The target is a carrier domain-containing protein from Intrasporangiaceae.

Target sequence: MTPDKARTIYLKAVRKVAPDADLEAVRAGADVRYVCHLDPPRFCSFVGRLSELAGFEVHLDDADADSLRTIDDAVRFLVNESSRLTLLGLHTAG

Starting minibinder sequence: PSRRERLERTRDELVKVAEEAAEELKREGMEPEDAERYLEQIKSFLKELVEKEDVKALRRMRSIIRIGVKFLKEEIREKAARQ

Modelled complex:
């Protein structure tokens, strides 16, 4: 997964679950906790949408939750996780 | 057990997690009405997920509840620090 694809995936997921969000602020690095109203249903849907678009399940622990707060952190997480799963044979390019 | 029974068991476990979360938030200083609203929102969503048989979303909810508590505790502490 390229960083550009990861950016696109993140922004699509934000738009899907928070269509009224300030996407320019998100693109500029704003923390999605404050830009979006991510109550539990919306946050669950956000992670689900990221997982669908990325082609692998995004697992949330404390470190992973912090990694999804800004677009640059999320891009780094998605690119690294995609590479890790490919290296281990756990993710197909389907 | 059937798929539906497994989902209902998972929902019941997550309701307990959410109940514990609401009590923790009250101990941290959240108004009881707000903590109960948080709990009811989660219970309503879990019911929806079981009805849709959305296994993946249901499995995410333990982490979602924990992260939500973390964020709300941060907000409570920040508000207290400003006063």
């Amino acid at each position: 997964m390229t960083p550009d694809k990861a950016r696109t995936i993140y922004l699509k997921a934000v738009r899907k679950v928070a269509p009224d969000a300030d996407l320019e602020a998100v693109r500029a690095g704003a923390d999605v906790r404050y830009v979006c109203h991510l109550d539990p249903p919306r946050f669950c849907s956000f992670v689900g949408r990221l997982s669908e678009l990325a082609g692998f399940e995004v697992h949330l622990d404390d470190a992973d939750a912090d990694s999804l707060r800004t677009i640059d952190d999320a891009v780094r997480f998605l690119v690294n996780e995609s590479s890790r799963l490919t290296l281990l044979g756990l993710h197909t390019a389907g | 057990p059937s798929r539906r029974e497994r989902l209902e068991r998972t929902r019941d476990e997550l309701v307990k997690v959410a109940e514990e979360a609401a009590e923790e938030l009250k101990r941290e200083g959240m108004e009881p009405e707000d903590a109960e609203r948080y709990l009811e929102q989660i219970k309503s969503f879990l019911k929806e997920l079981v009805e849709k048989e959305d296994v993946k979303a249901l499995r995410r909810m333990r982490s979602i509840i924990r992260i939500g508590v973390k964020f709300l505790k941060e907000e409570i502490r920040e508000k207290a620090a400003r006063q």

All structures were computed rather than measured, as was every judgment of whether a substitution helped, hurt or preserved binding.

The first trial, S63E, was predicted to weaken binding greatly, and the starting design remained the reference. Ser63, on the binder's third helix, had rested against the target's Leu60 and hydrogen-bonded to its backbone. With glutamate, the model could not place the binder reliably. A longer, charged side chain probably fitted poorly so close to a leucine and the acidic Asp61.

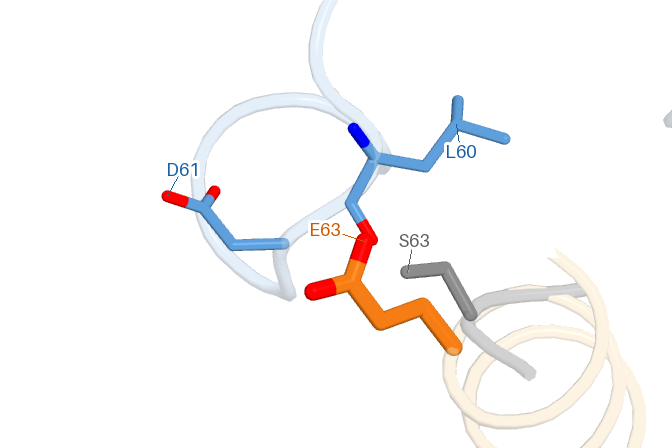
S63E near the target's Leu60 and Asp61, with the old side chain in gray, the new one in orange and target residues in blue. Throughout, dashed lines are the polar contacts of just the one model drawn; the discussion ignores those that don't recur across predictions.

In trial 2, E74Q ranked far lower and was dropped. The binder's Glu74 had formed a salt bridge with the target's Arg33, and the variant had no dependable binding arrangement. Glutamine keeps the shape of glutamate but removes its charge, so lost attraction may have contributed in this design.

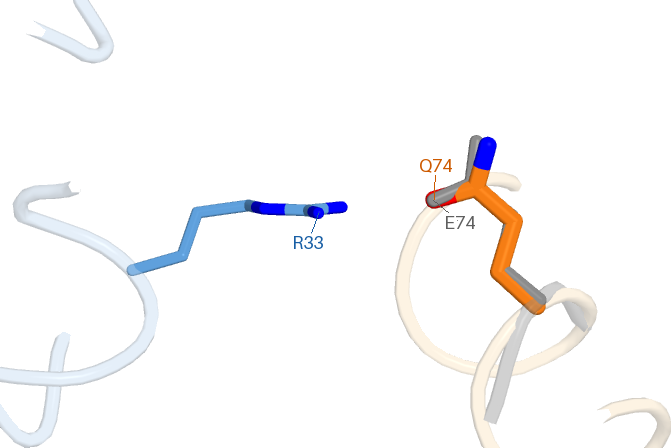
E74Q beside the target's Arg33, with the variant laid onto the earlier design's pose.

Trial 3 introduced F71W, which was computed to be favorable. Phe71, on the third helix, had touched only the target's Arg33. Tryptophan kept that contact, added a hydrogen bond to Arg33 involving the backbone, and reached the target's Phe43 and Arg69. Its broader ring plausibly covered more of this surface, where both aromatic and arginine side chains offer flat faces. This design became the reference.

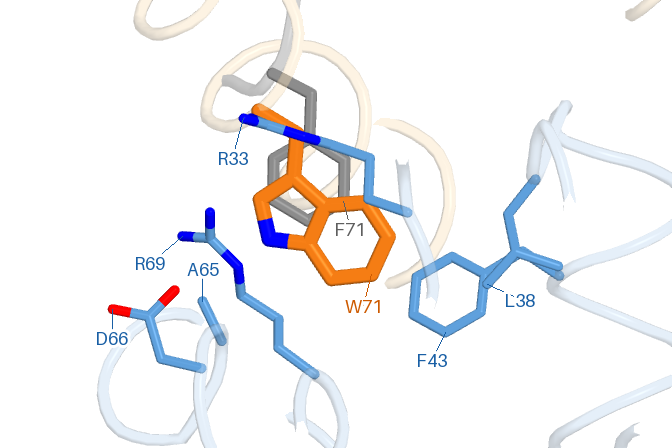
F71W among the target's Arg33, Leu38, Phe43, Ala65, Asp66 and Arg69.

With R60Y, in trial 4, the design was much less likely to bind, by the model, and was set aside. The binder's Arg60 had lain along the target's Cys44 and Val47 while forming a salt bridge with Glu57. The tyrosine variant gave no trustworthy complex. A rigid, neutral ring presumably could not replace a flexible chain with a charged tip.

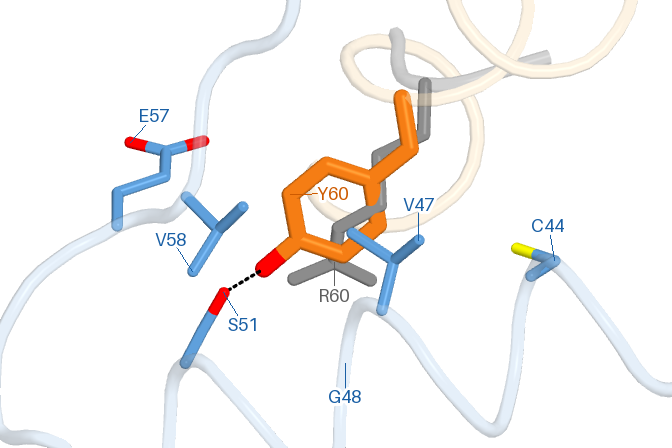
R60Y near the target's Cys44, Val47, Ser51 and Glu57.

E74R, in trial 5, ranked about level with the reference and was not retained. By now the binder's Glu74 paired with the target's Arg33 and Arg69 but lay close to the like-charged Asp66. Arginine reversed this, pairing with Asp66 while facing Arg33. Elsewhere, the binder's Trp71 and Glu75 gained hydrogen bonds to the target's Ala65 backbone and Tyr34, respectively, while Trp71 lost Arg69 and Ser63 lost its packing against Leu60. This mixed patch apparently accepted either charge.

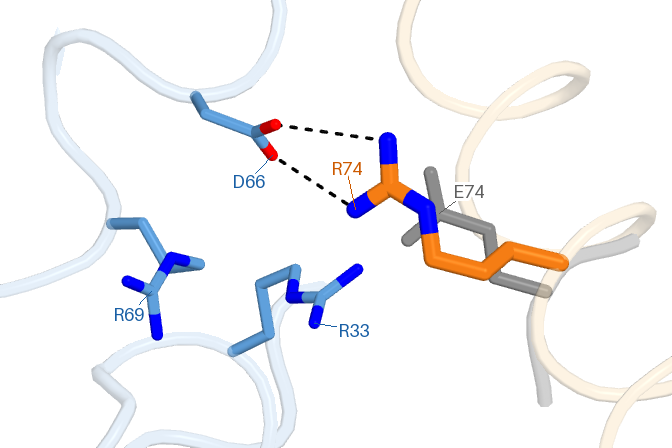
E74R among the target's Arg33, Asp66 and Arg69.

Trial 6, E78D, left predicted binding essentially unchanged, so the reference stood. The binder's Glu78 had only grazed the target's Tyr34, and the shorter aspartate made no lasting contact. The salt bridge from the binder's Glu74 to the target's Arg33 also disappeared, suggesting that it was dispensable here.

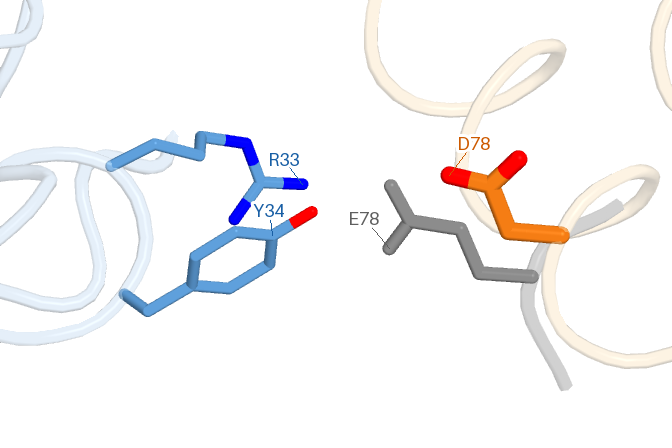
E78D near the target's Arg33 and Tyr34.

In trial 7, F45A was computed to be strongly unfavorable and was discarded. Phe45, on the binder's second helix, had covered the target's Pro41 and Cys44, whereas alanine reached only Pro41. Removing the ring probably left a gap over this nonpolar surface.

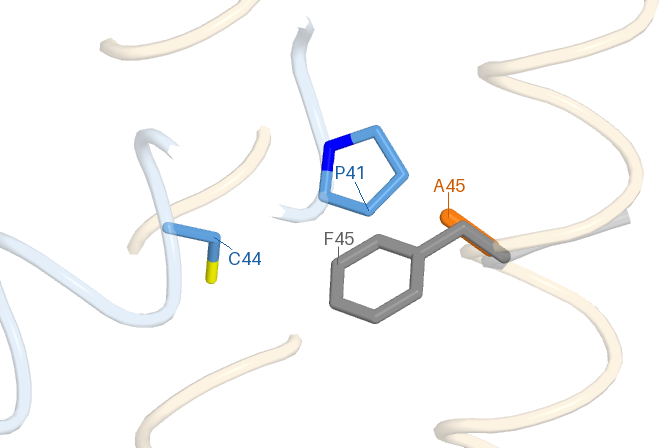
F45A opposite the target's Pro41 and Cys44.

Trial 8 tested I42W, which ranked far below the reference and went no further. Ile42, also on the second helix, had sat against the target's Pro40. With tryptophan, the binder's placement became uncertain. Both residues are hydrophobic, so excess bulk or the wrong shape was the likely difficulty.

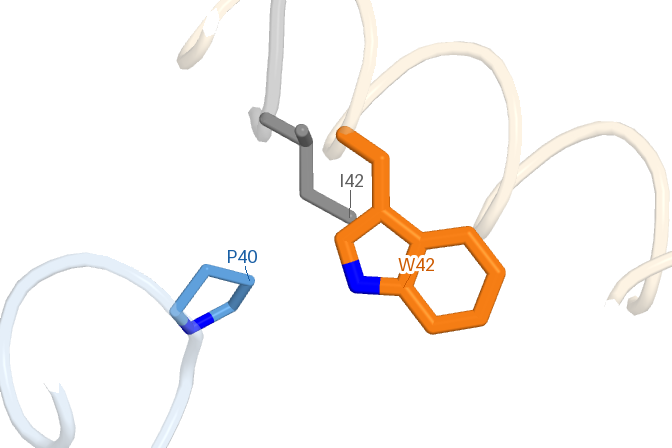
I42W beside the target's Pro40.

Trial 9 combined K56P+S63A and was predicted to strengthen binding. On the third helix, Lys56 had just brushed the target's Glu57, and proline made no persistent contact. Ala63 gave up the serine's hydrogen bond but still nestled against the target's Leu60. The binder's Glu74 also lost its salt bridge to the target's Arg33. These contacts did not explain the gain. Alanine may have suited the helix and its nonpolar neighbor, but neither substitution was tested alone. Both entered the new reference.

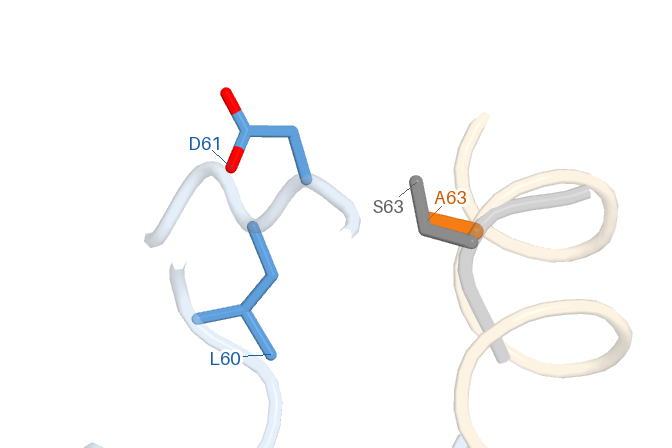
S63A next to the target's Leu60 and Asp61.

In trial 10, I67R+E75L made binding far less likely, by the model, and neither was kept. The binder's Ile67 had fitted against the target's Phe43, Leu60 and Ala65, while Glu75 had lain against Arg33 and formed a salt bridge with it. No reliable complex emerged. Putting a charge into a hydrophobic patch and removing an ion pair could each have been costly, and the trial could not separate them.

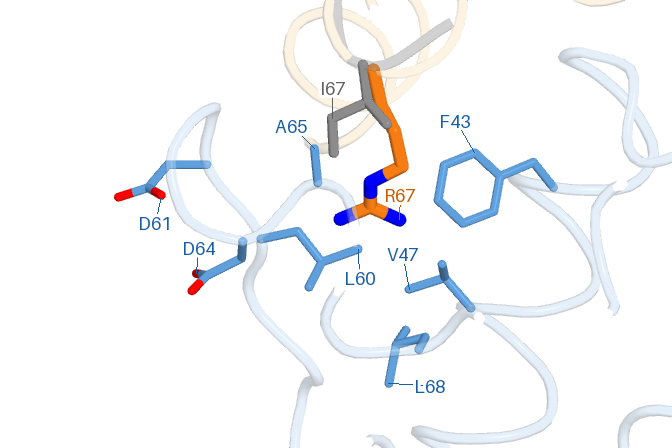
I67R near the target's Phe43, Val47, Leu60 and Ala65, with the variant laid onto the earlier design's pose.

V17L+I64V, in trial 11, ranked lower, leaving the reference in place. Position 17, on the binder's first helix, had no regular target contact with either residue. Val64 touched the target's Pro40, Phe43 and Cys44 just as Ile64 had, and the salt bridge to the target's Arg33 passed from the binder's Glu75 to Glu74. The smaller valine may have filled its site less well, or Leu17 may have disturbed the binder's fold, but the contacts did not settle the cause.

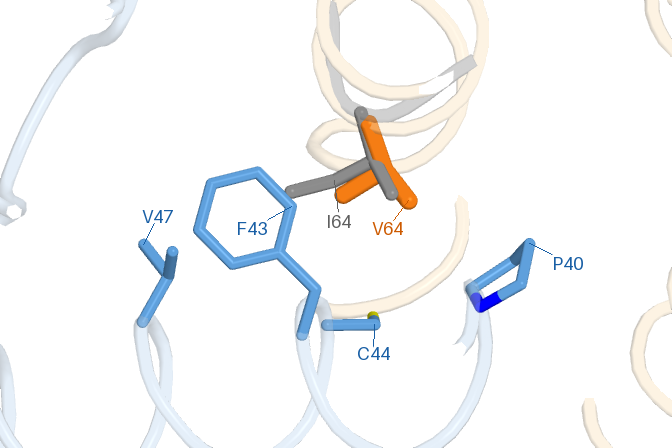
I64V against the target's Pro40, Phe43, Cys44 and Val47.

Trial 12, K52F, was computed to be roughly neutral and was not adopted. Neither lysine nor phenylalanine at this second-helix position engaged the target, so the ring apparently had nothing to add.

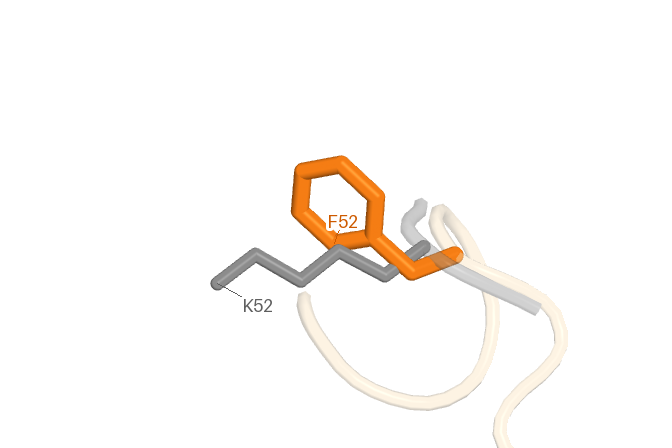
K52F, with no target residue close enough to be drawn.

With R3L, in trial 13, the ranking hardly moved, and the reference was kept. This first-helix position lay away from the interface before and after, which probably explained why its charge mattered little.

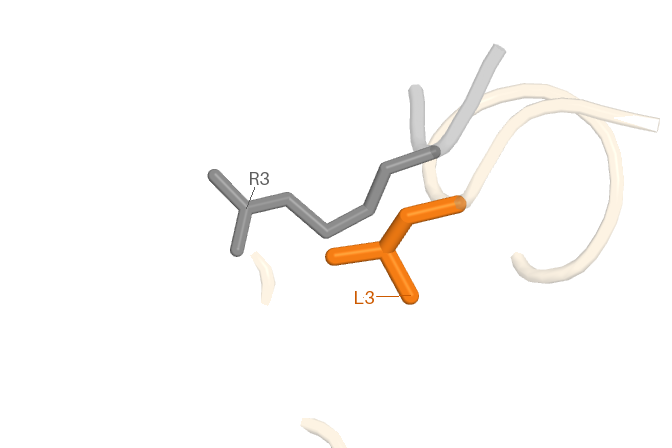
R3L, with no target residue near enough to appear.

In trial 14, E75Y was predicted to weaken binding and was dropped. Tyrosine lost both the packing and the salt bridge that the binder's Glu75 had made with the target's Arg33, and found no stable replacement. The binder's Glu74 picked up Arg33 but released the target's Arg69. A pair of neighboring acids seemed to serve these arginines better than a single one.

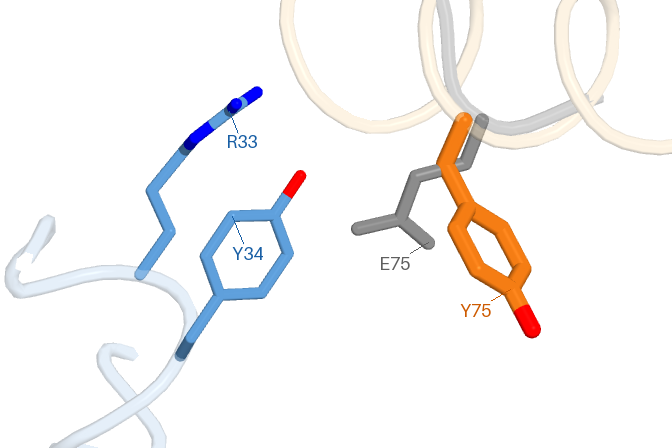
E75Y near the target's Arg33 and Tyr34.

Trial 15 made Q41S, which preserved predicted binding at about the same level and was not carried forward. The binder's Gln41 had hydrogen-bonded to the target's Asp39 and leaned on Asp39 and Pro41, whereas serine only skimmed Pro41. Meanwhile, the binder's Trp71 gained packing against the target's Ala65. Either the glutamine contributed little or this gain offset its loss.

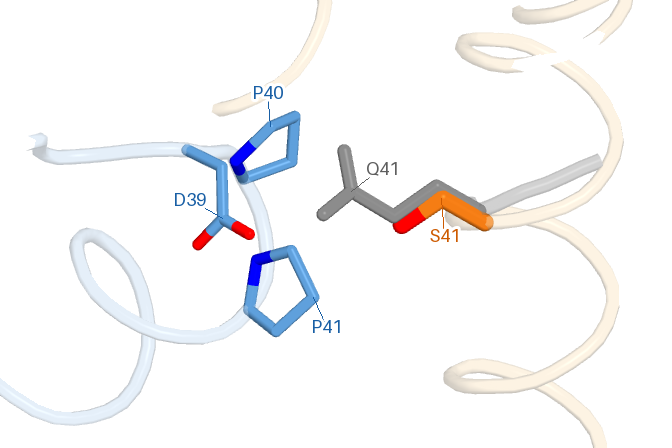
Q41S beside the target's Asp39, Pro40 and Pro41.

R60H, in trial 16, was computed to be highly unfavorable and was rejected. Histidine hydrogen-bonded to the backbone of the target's Val58 but gave up the arginine's contacts with Cys44, Val47 and Glu57. The binder's Gln41 also lost its packing against the target's Asp39 and Pro41. New salt bridges, from the binder's Arg59 and Glu74 to the target's Glu57 and Arg33, respectively, did not compensate. As with tyrosine, a ring seemed unable to supply arginine's combination of reach and charge.

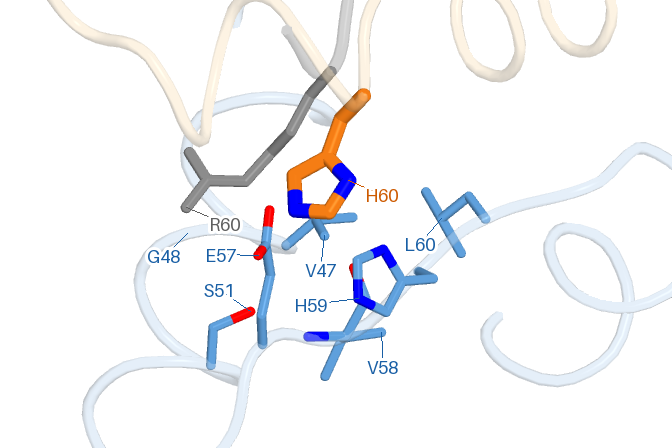
R60H near the target's Val47, Ser51, Glu57 and Val58.

The best design overall was the reference from trial 9, carrying K56P+S63A+F71W. It ranked far higher than the starting design, and its interface was predicted with confidence.

Final sequence: PSRRERLERTRDELVKVAEEAAEELKREGMEPEDAERYLEQIKSFLKELVEKEDVPALRRMRAIIRIGVKWLKEEIREKAARQ

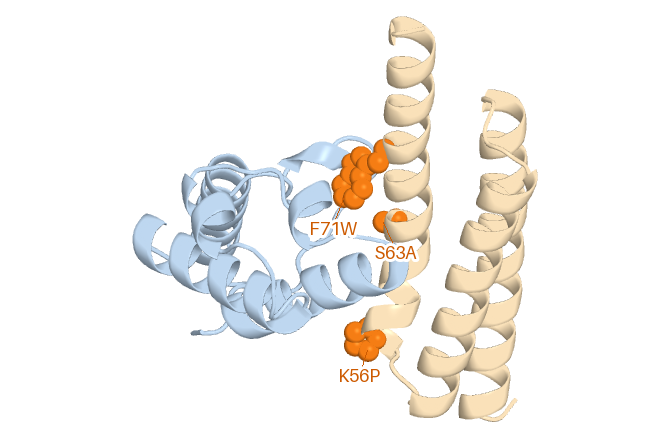
The final complex, with the target in pale blue, the binder in pale orange and side chains that differ from the start as orange spheres.

For this target, the predictions favored closely fitted hydrophobic side chains on the binder's second and third helices, covering the target's Pro40, Pro41, Phe43, Cys44 and Leu60. Binder position 45 favored an aromatic ring over alanine, and position 42 favored isoleucine over tryptophan. Isoleucine was also the safer choice at 64 and 67, although both were changed only in pairs. Binder position 63 accepted a small residue, serine or alanine, while position 71 benefited from tryptophan spanning the target's Arg33, Phe43 and Arg69. The binder's Tyr38, Met61, Arg66 and Lys70 also contacted the target but went untested.

Around this core, the model favored arginine at binder position 60, reaching across the target's Cys44 and Val47 to Glu57, and glutamate at 75, facing the target's Arg33. Binder position 74 tolerated either charge, although neutral glutamine fared badly in the starting design. The substitutions tried at binder positions 3, 41, 52 and 78 made little predicted difference. The predictions argued against shrinking the binder's Phe45, crowding position 42, placing a long acid at 63, and exchanging the charged side chains at 60 or 75 for rings.